The starting design was a 91-residue helical minibinder against PuuR, an HTH-type transcriptional regulator from Escherichia coli.

Starting binder: SIAVEIAAKAIRLYLDGEDDRLRRFLRRAEKKPYFRFMARLQAYVFYSIDRDGLGPEGRREALIQLIRVLAEYYFENDDEERRLIDIVRRR

Target: MSDEGLAPGKRLSEIRQQQGLSQRRAAELSGLTHSAISTIEQDKVSPAISTLQKLLKVYGLSLSEFFSEPEKPDEPQVVINQDDLIEMGSQGVSMKLVHNGNPNRTLAMIFETYQPGTTTGERIKHQGEEIGTVLEGEIVLTINGQDYHLVAGQSYAINTGIPHSFSNTSAGICRIISAHTPTTF

Folding the sequences together gives this model.
């Protein structure tokens, strides 16, 4: 994604022309002025979402259709590179998501990194399961009010519908790899 | 849901001025077909706010409109939408 690719004017002009519409006629049908369509198509102004929706409706397109077109065909995402992981956490508690984006997948994995003195805080998820292994350092898992101290090489399995938290009370970094189902976390 | 967490993270990064982290975050999300629309719509709105030099009120209005569209396509319930609107209103 580049800043140049964020400007919609050229694509809107092409779509209008494919529909056989003049700028004037598109203005009449969308309730916008001819000048507004001209400035939008020249990328001189960034239309608000509502303005863009009005124009796309004339062209028979939704926002989803307009913004979802891939530049090239999507390939199966079997291999997920470390550089492609989505950071869902914070600088204190990093949570890098391993998931290929397919909404039908029921499993997700997370690379978790806890800086010294950090915590997830108490969490309750909808009914689900989490398993994980401490790869480096140590962590305190609190579940249903009871503390479990884990060190590198140890693993856990919990029902995420029960109140739980992970706290790194040590002076070192803790790294965990965990798997979750369902994919909400 | 994952969708609301991605949206919340992007909005927080934007509001905090974390431009490089935001760009990487959205680029990674865009590679996933299911999140592509969300990532691109957010990138467009953030770009538009900055390009047009919107003040705090205009920025807030643009972000709330973004959240309402995302709720229509991605969010499971009204609580998720309200949660994001609250993030914007506190800033």
């Amino acid at each position: 994604m580049s800043d140049e690719g964020l400007a919609p004017g050229k694509r809107l002009s092409e779509i209008r022309q494919q529909q056989g519409l003049s700028q004037r006629r598109a203005a009449e049908l969308s309730g916008l002025t001819h000048s507004a369509i001209s400035t939008i198509e020249q990328d001189k102004v960034s239309p608000a979402i509502s303005t863009l929706q009005k124009l796309l409706k004339v062209y028979g397109l939704s926002l989803s259709e307009f913004f979802s077109e891939p530049e090239k065909p999507d390939e199966p995402q079997v291999v997920i590179n470390q550089d492609d992981l989505i950071e869902m956490g914070s600088q204190g508690v990093s949570m890098k998501l391993v998931h290929n984006g397919n909404p039908n997948r029921t499993l997700a994995m997370i690379f978790e990194t806890y800086q010294p003195g950090t915590t997830t805080g108490e969490r309750i998820k909808h009914q689900g399961e989490e398993i994980g292994t401490v790869l480096e350092g140590e962590i305190v898992l609190t579940i249903n009010g009871q503390d479990y101290h884990l060190v590198a090489g140890q693993s856990y399995a919990i029902n995420t519908g029960i109140p739980h938290s992970f706290s790194n009370t040590s002076a070192g970094i803790c790294r965990i790899i965990s798997a979750h189902t369902p994919t909400t976390f | 849901s994952i969708a609301v967490e991605i949206a919340a993270k992007a909005i927080r990064l934007y509001l905090d001025g974390e431009d490089d982290r935001l760009r990487r975050f959205l680029r990674r999300a865009e590679k996933k077909p299911y999140f592509r629309f969300m990532a691109r719509l957010q990138a467009y709105v953030f770009y538009s706010i900055d390009r047009d030099g919107l003040g705090p009120e205009g920025r807030r209005e643009a972000l709330i409109q973004l959240i309402r569209v995302l709720a229509e396509y991605y969010f499971e319930n009204d609580d998720e939408e309200r949660r994001l609107i609250d993030i914007v209103r506190r800033r």

Binder helix 3 lay across a hydrophobic patch around target I49, L63 and F67, with helix 4 alongside. Helices 1 and 2 met the target stretch from D83 to G89. All structures and binding outcomes here were computed rather than measured. Each variant was compared with the parent sequence, meaning the best design at that point.

## K32L

Binder K32, in the loop before helix 3, hydrogen-bonded to target Q77. With leucine there, predicted engagement stayed about the same. L32 rested against target I86, H99, N100 and G101, apparently trading a polar contact for packing of similar value. The change was not kept.

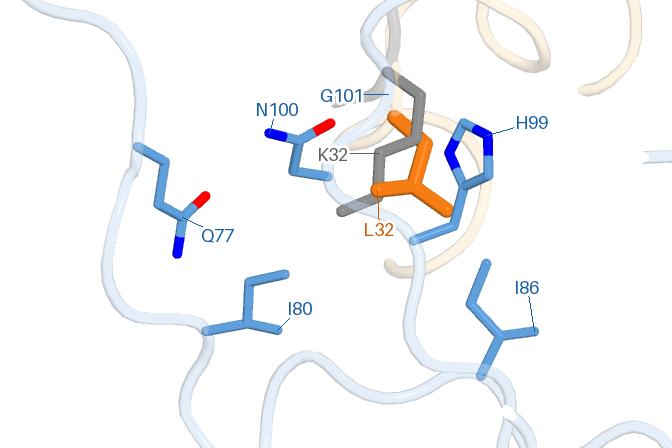
K32L near target Q77, I86 and H99, with the old side chain gray, the new one orange and target residues blue. The close-ups each come from a single predicted structure, whose polar contacts are dashed; the discussion ignores those that don't recur across predictions.

## K9Y+R23I+A29M

K9 in helix 1 hydrogen-bonded to the target G89 backbone, while R23 and A29 in helix 2 grazed target M1 and I86, respectively. The changes decreased predicted affinity and were dropped. Y9 kept the backbone bond and M29 packed against target I86, but I23 made no steady contact. Salt bridges to target D74 and D84 disappeared, which may have outweighed the added packing.

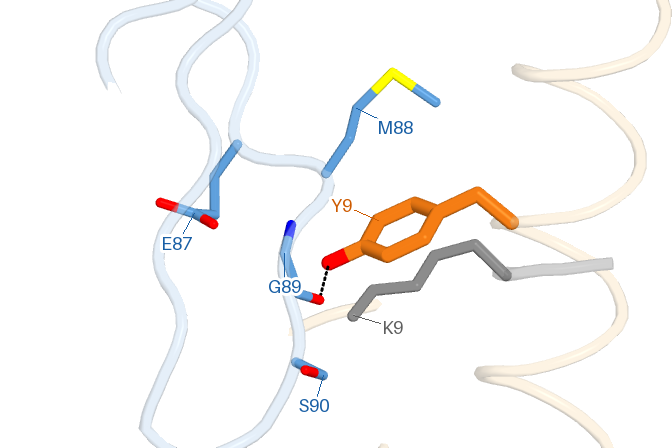
K9Y beside target E87, M88 and G89.

## R28V+A43Y+Y44F

R28 in helix 2 bonded to the target D83 backbone. In helix 3, A43 brushed target M1 and L6, while Y44 touched target P8 and F67 and bonded to the P47 backbone. Predicted affinity came back flat, so the parent sequence stood. V28 met target D84 and I86, Y43 covered M1 and L6, and F44 added L52, perhaps offsetting the lost hydrogen bonds.

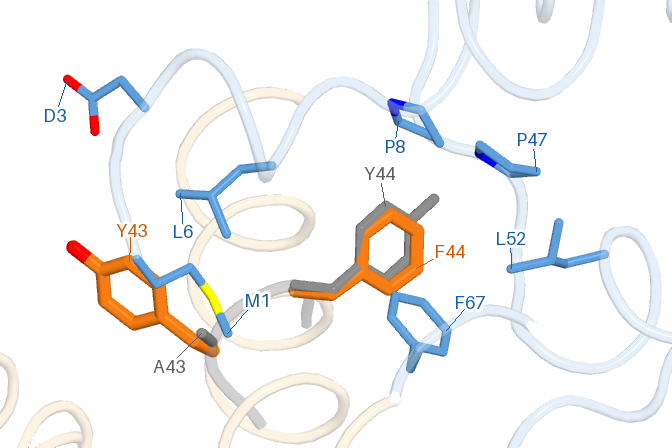
Y44F and A43Y among target M1, L6, P8 and F67.

## K31R

K31 in helix 2 formed a salt bridge with target D84. Modelled engagement was essentially unchanged with arginine, which was not retained. R31 preserved the bridge and reached the target D83 backbone, suggesting that either positive side chain served.

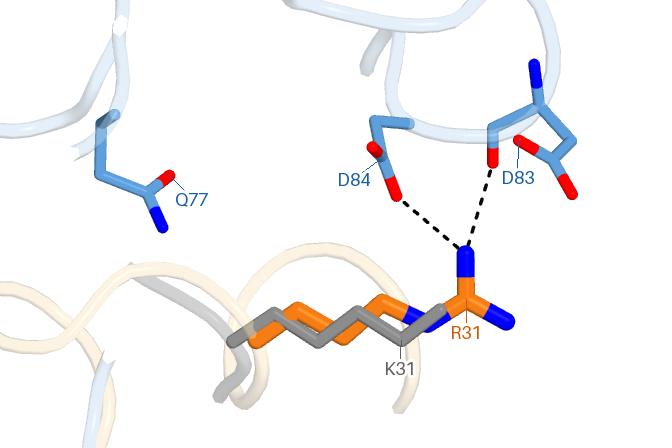
K31R beside target D83 and D84.

## L41F+Y44F+Q65L

L41 in helix 3 touched target I49 and F67, near Y44 and its bond to target P47. Q65 in helix 4 contacted target I49 and S50. The changes did not appreciably alter computed affinity and were set aside. F41 added target L63 and F44 added L52, but F44 and L65 gave up hydrogen bonds, plausibly cancelling any gain.

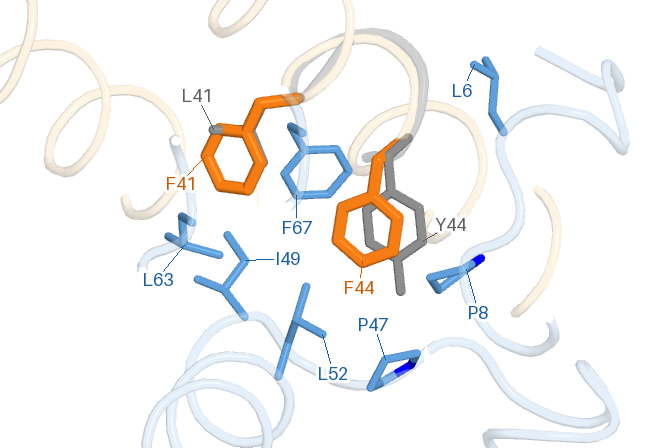
Y44F and L41F against target I49, L52, L63 and F67.

## D52N

D52 in helix 3 only skimmed target S46. With asparagine, predicted affinity went up, and D52N entered the parent sequence. N52 hydrogen-bonded to the target S46 backbone, and binder Y44 gained packing against target I49 and L52. Unlike a charged aspartate, an amide can donate a hydrogen bond, which may have helped seat the helix.

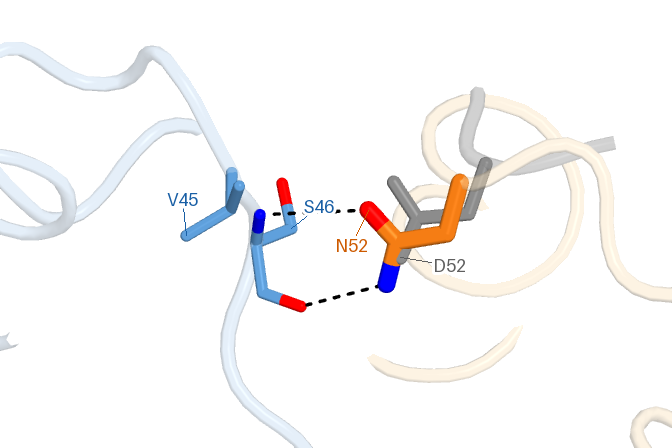
D52N beside target V45 and S46.

## K32Y+Y47F+R51D

Loop residue K32 now bonded to target Q77 and H99. In helix 3, Y47 touched target L6 and R51 bonded to the target D43 backbone. Expected engagement held steady, and nothing was carried forward. Y32 reached target I86, F47 spread over the target's N-terminus, and D51 bonded to target S46. Packing against a possibly mobile terminus may have been worth little.

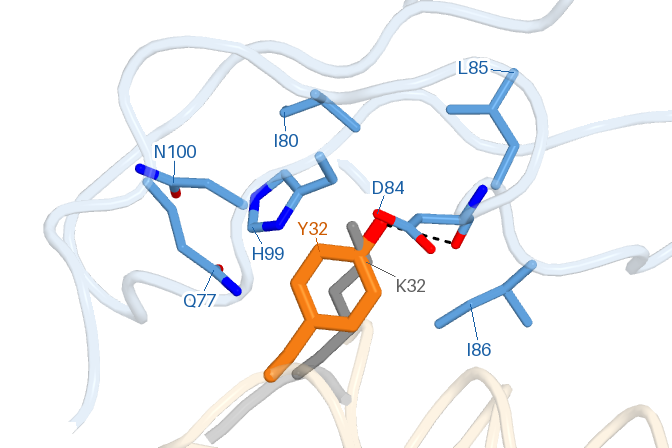
K32Y near target Q77, D84, I86 and N100.

## F35M

F35 in helix 3 leaned on target F185. Methionine left predicted affinity about where it was and was not adopted. M35 had no steady partner, and the binder shifted, gaining contacts at the target's N-terminus while losing others at target I86, M88 and G89, seemingly an even exchange.

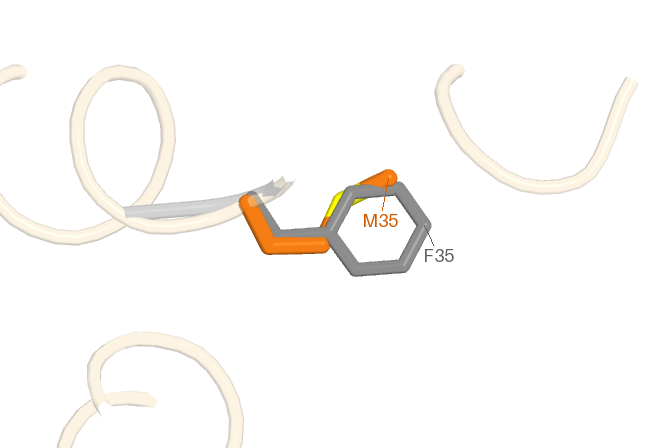
F35M, with the old binder overlaid on the new pose.

## R40Y+Y44M+Y73S

R40 in helix 3 packed against target F67 and bonded to its backbone, Y44 filled the adjoining hydrophobic patch, and Y73 in helix 4 touched target S64. Computed affinity fell sharply, and the variant was discarded. Y40 bonded to target E69 instead of F67, M44 lost target P8, P47 and I49, and S73 made no lasting contact. The central interface was probably eroded, though no single change could be blamed.

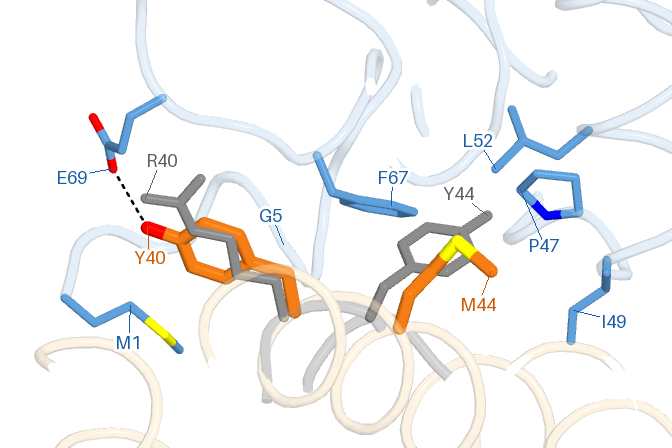
Y44M and R40Y near target P47, L52, F67 and E69.

## K32N+Q65E

K32 bonded to target Q77 and H99, and Q65 to target S50. Predicted engagement remained much the same, leaving the parent sequence in place. N32 still bonded to target H99 and E65 to target S50, so both likely filled much the same roles.

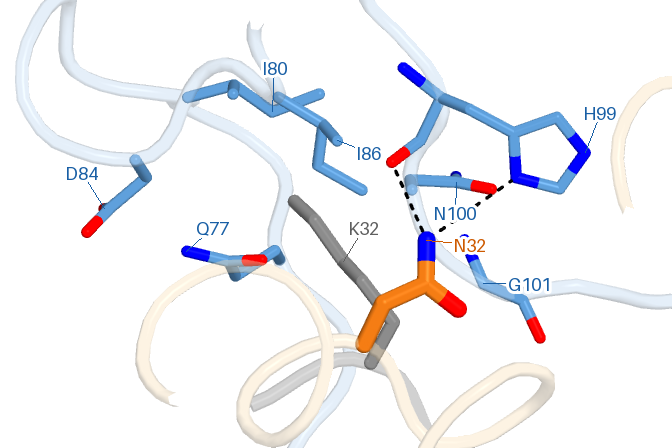
K32N near target Q77, H99 and N100.

## L66F

L66 in helix 4 made only glancing contact with target I49. Phenylalanine decreased modelled affinity and was rejected. F66 engaged the target no further, while binder Y44 and Q65 lost their packing against target I49. The larger ring may have disturbed its neighbours.

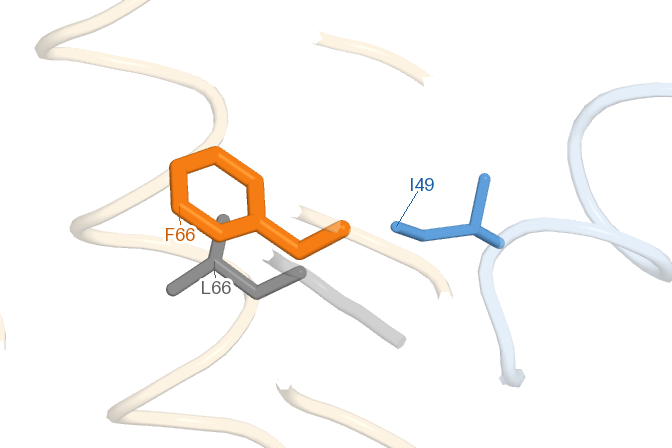
L66F near target I49.

## F35L+R51Y+Q65E

F35 touched target F185, R51 bonded to the target D43 backbone, and Q65 contacted target I49 and S50. Predicted affinity rose, and all three changes joined the parent sequence. L35 met target G101, Y51 kept the backbone bond while packing against target D43 and V45, and E65 still bonded to target S50. Q65E had been part of a neutral variant, hinting that the other changes mattered more, but none was isolated.

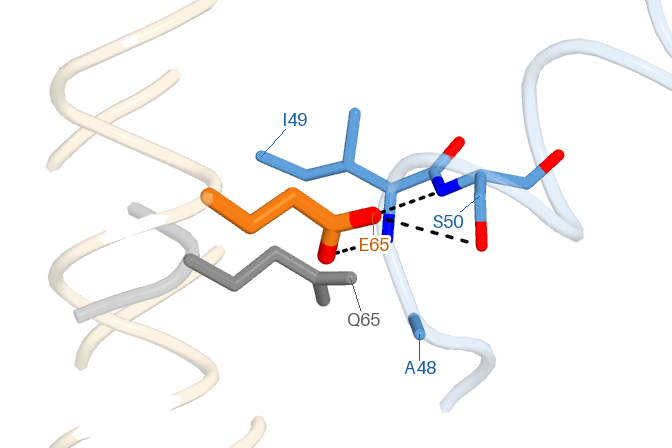
Q65E beside target A48, I49 and S50.

## K32N+Y47H

K32 now rested on target N100, and Y47 on target D3, L6 and A7. Computed engagement probably waned, so the pair was left out. N32 added a bond to the target N100 backbone, while H47 kept only target L6. Helix 1 lost packing against target I86 and H99, a possible cause.

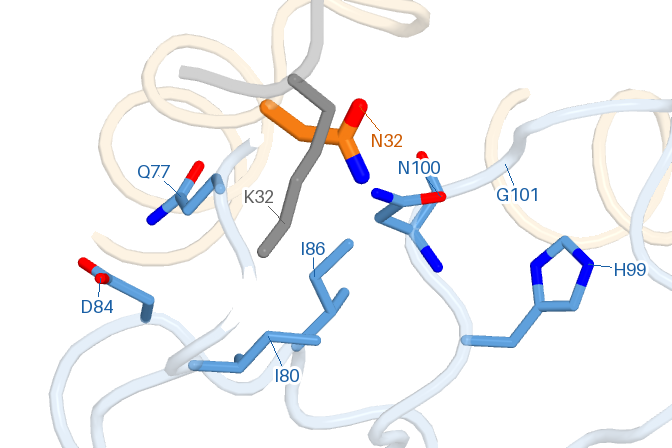
K32N near target H99, N100 and G101.

## I2Y+K9L+R40F

In helix 1, I2 touched target L97 and H99, and K9 bonded to the target G89 backbone. R40 bonded to the backbone of target F67 and E69. The changes greatly decreased predicted affinity and were abandoned. The binder could not be placed reliably, so its new contacts were unknown. Leucine and phenylalanine side chains cannot make those hydrogen bonds, a plausible cause, though bulk at position 2 could also have contributed.

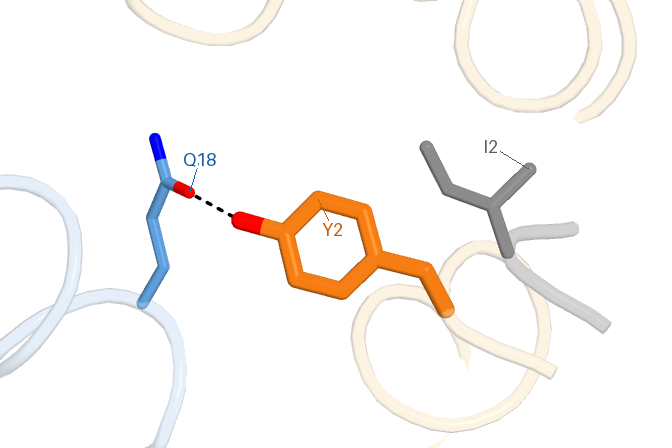
I2Y and target Q18, with the old binder overlaid on the new pose.

## Q42M

Q42 in helix 3 had no consistent target partner. With methionine, expected affinity was flat, and the parent sequence stayed. M42 found no partner either, presumably explaining the indifference.

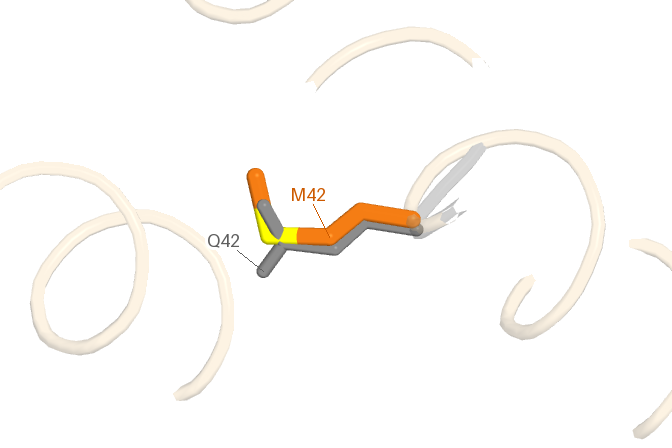
Q42M, with no target residue close enough to show.

## K32Q

Loop residue K32 lay against target N100. Predicted engagement persisted with little change when glutamine replaced it. Q32 made the same contact, which apparently did not require a charge. Lysine was retained.

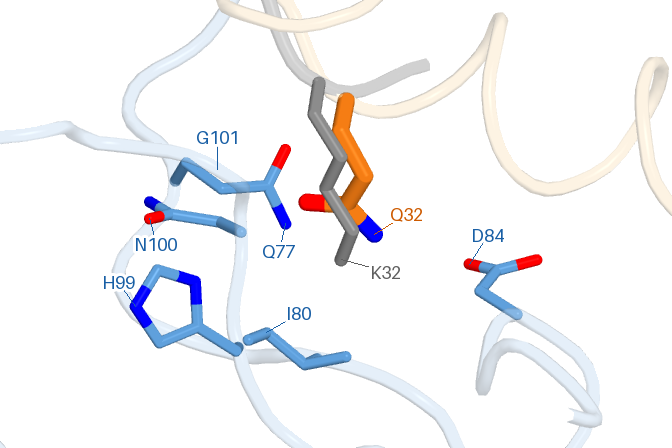
K32Q near target Q77, H99 and N100.

## F25L+Y47H

F25 in helix 2 covered target I86, E87 and M88, while Y47 touched target D3, L6 and A7. The changes increased predicted affinity, and both were kept. L25 only grazed target I86 and E87, and H47 held just target L6, but binder Y44 gained target L6 and I49, and binder I2 gained target T183. Smaller side chains may have let these anchors settle. Since Y47H probably fared worse alongside K32N, the benefit may have come from F25L or from the pairing.

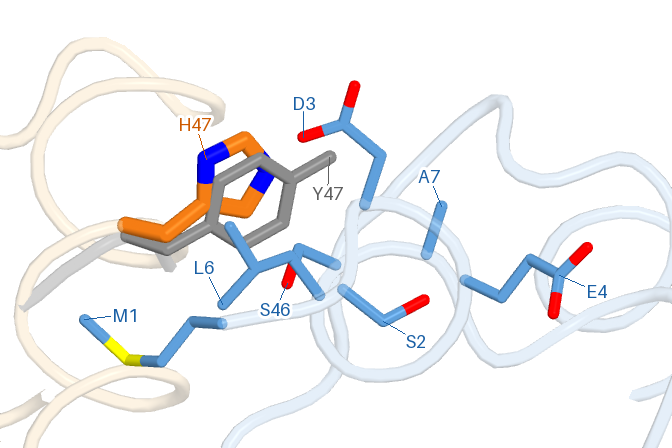
Y47H near target D3, L6 and A7.

## What the target favors

The best design combined F25L+F35L+Y47H+R51Y+D52N+Q65E. It was predicted to bind far better than the start, with moderate confidence in its interface.

Final binder: SIAVEIAAKAIRLYLDGEDDRLRRLLRRAEKKPYLRFMARLQAYVFHSIDYNGLGPEGRREALIELIRVLAEYYFENDDEERRLIDIVRRR

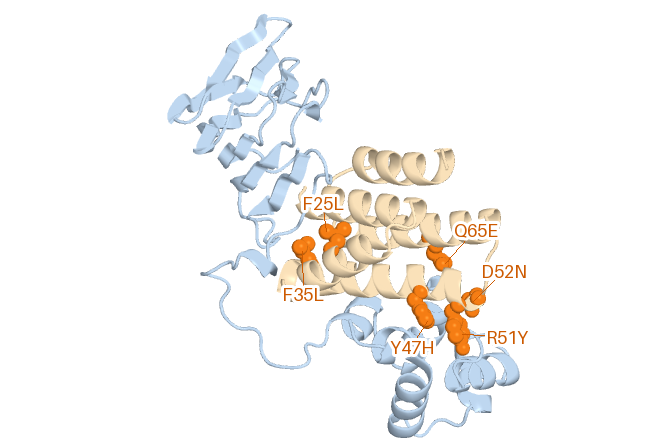
The final complex, with the target pale blue, the binder pale orange and changed side chains as orange spheres.

The predictions favored a hydrophobic centre, with binder F37, L41, Y44 and V69 covering the patch formed by target I49, L52, L63 and F67. Phenylalanine was tolerated at binder position 44 in combinations, whereas methionine appeared only in a much poorer variant.

Around that centre, they favored side chains able to hydrogen-bond to the target backbone: binder K9, R40, Y51, N52 and either glutamine or glutamate at 65. Asparagine at 52 was the only improvement isolated as a single change. Lysine or arginine at binder position 31 suited target D84, leucines at 25 and 35 featured in improved variants, and positions 32 and 42 were permissive.

The predictions argued against phenylalanine at binder position 66 and for caution with aromatics at 40, present in both severe losses, though always with other changes. Simply swapping polar contacts for more hydrophobic packing brought no predicted gain.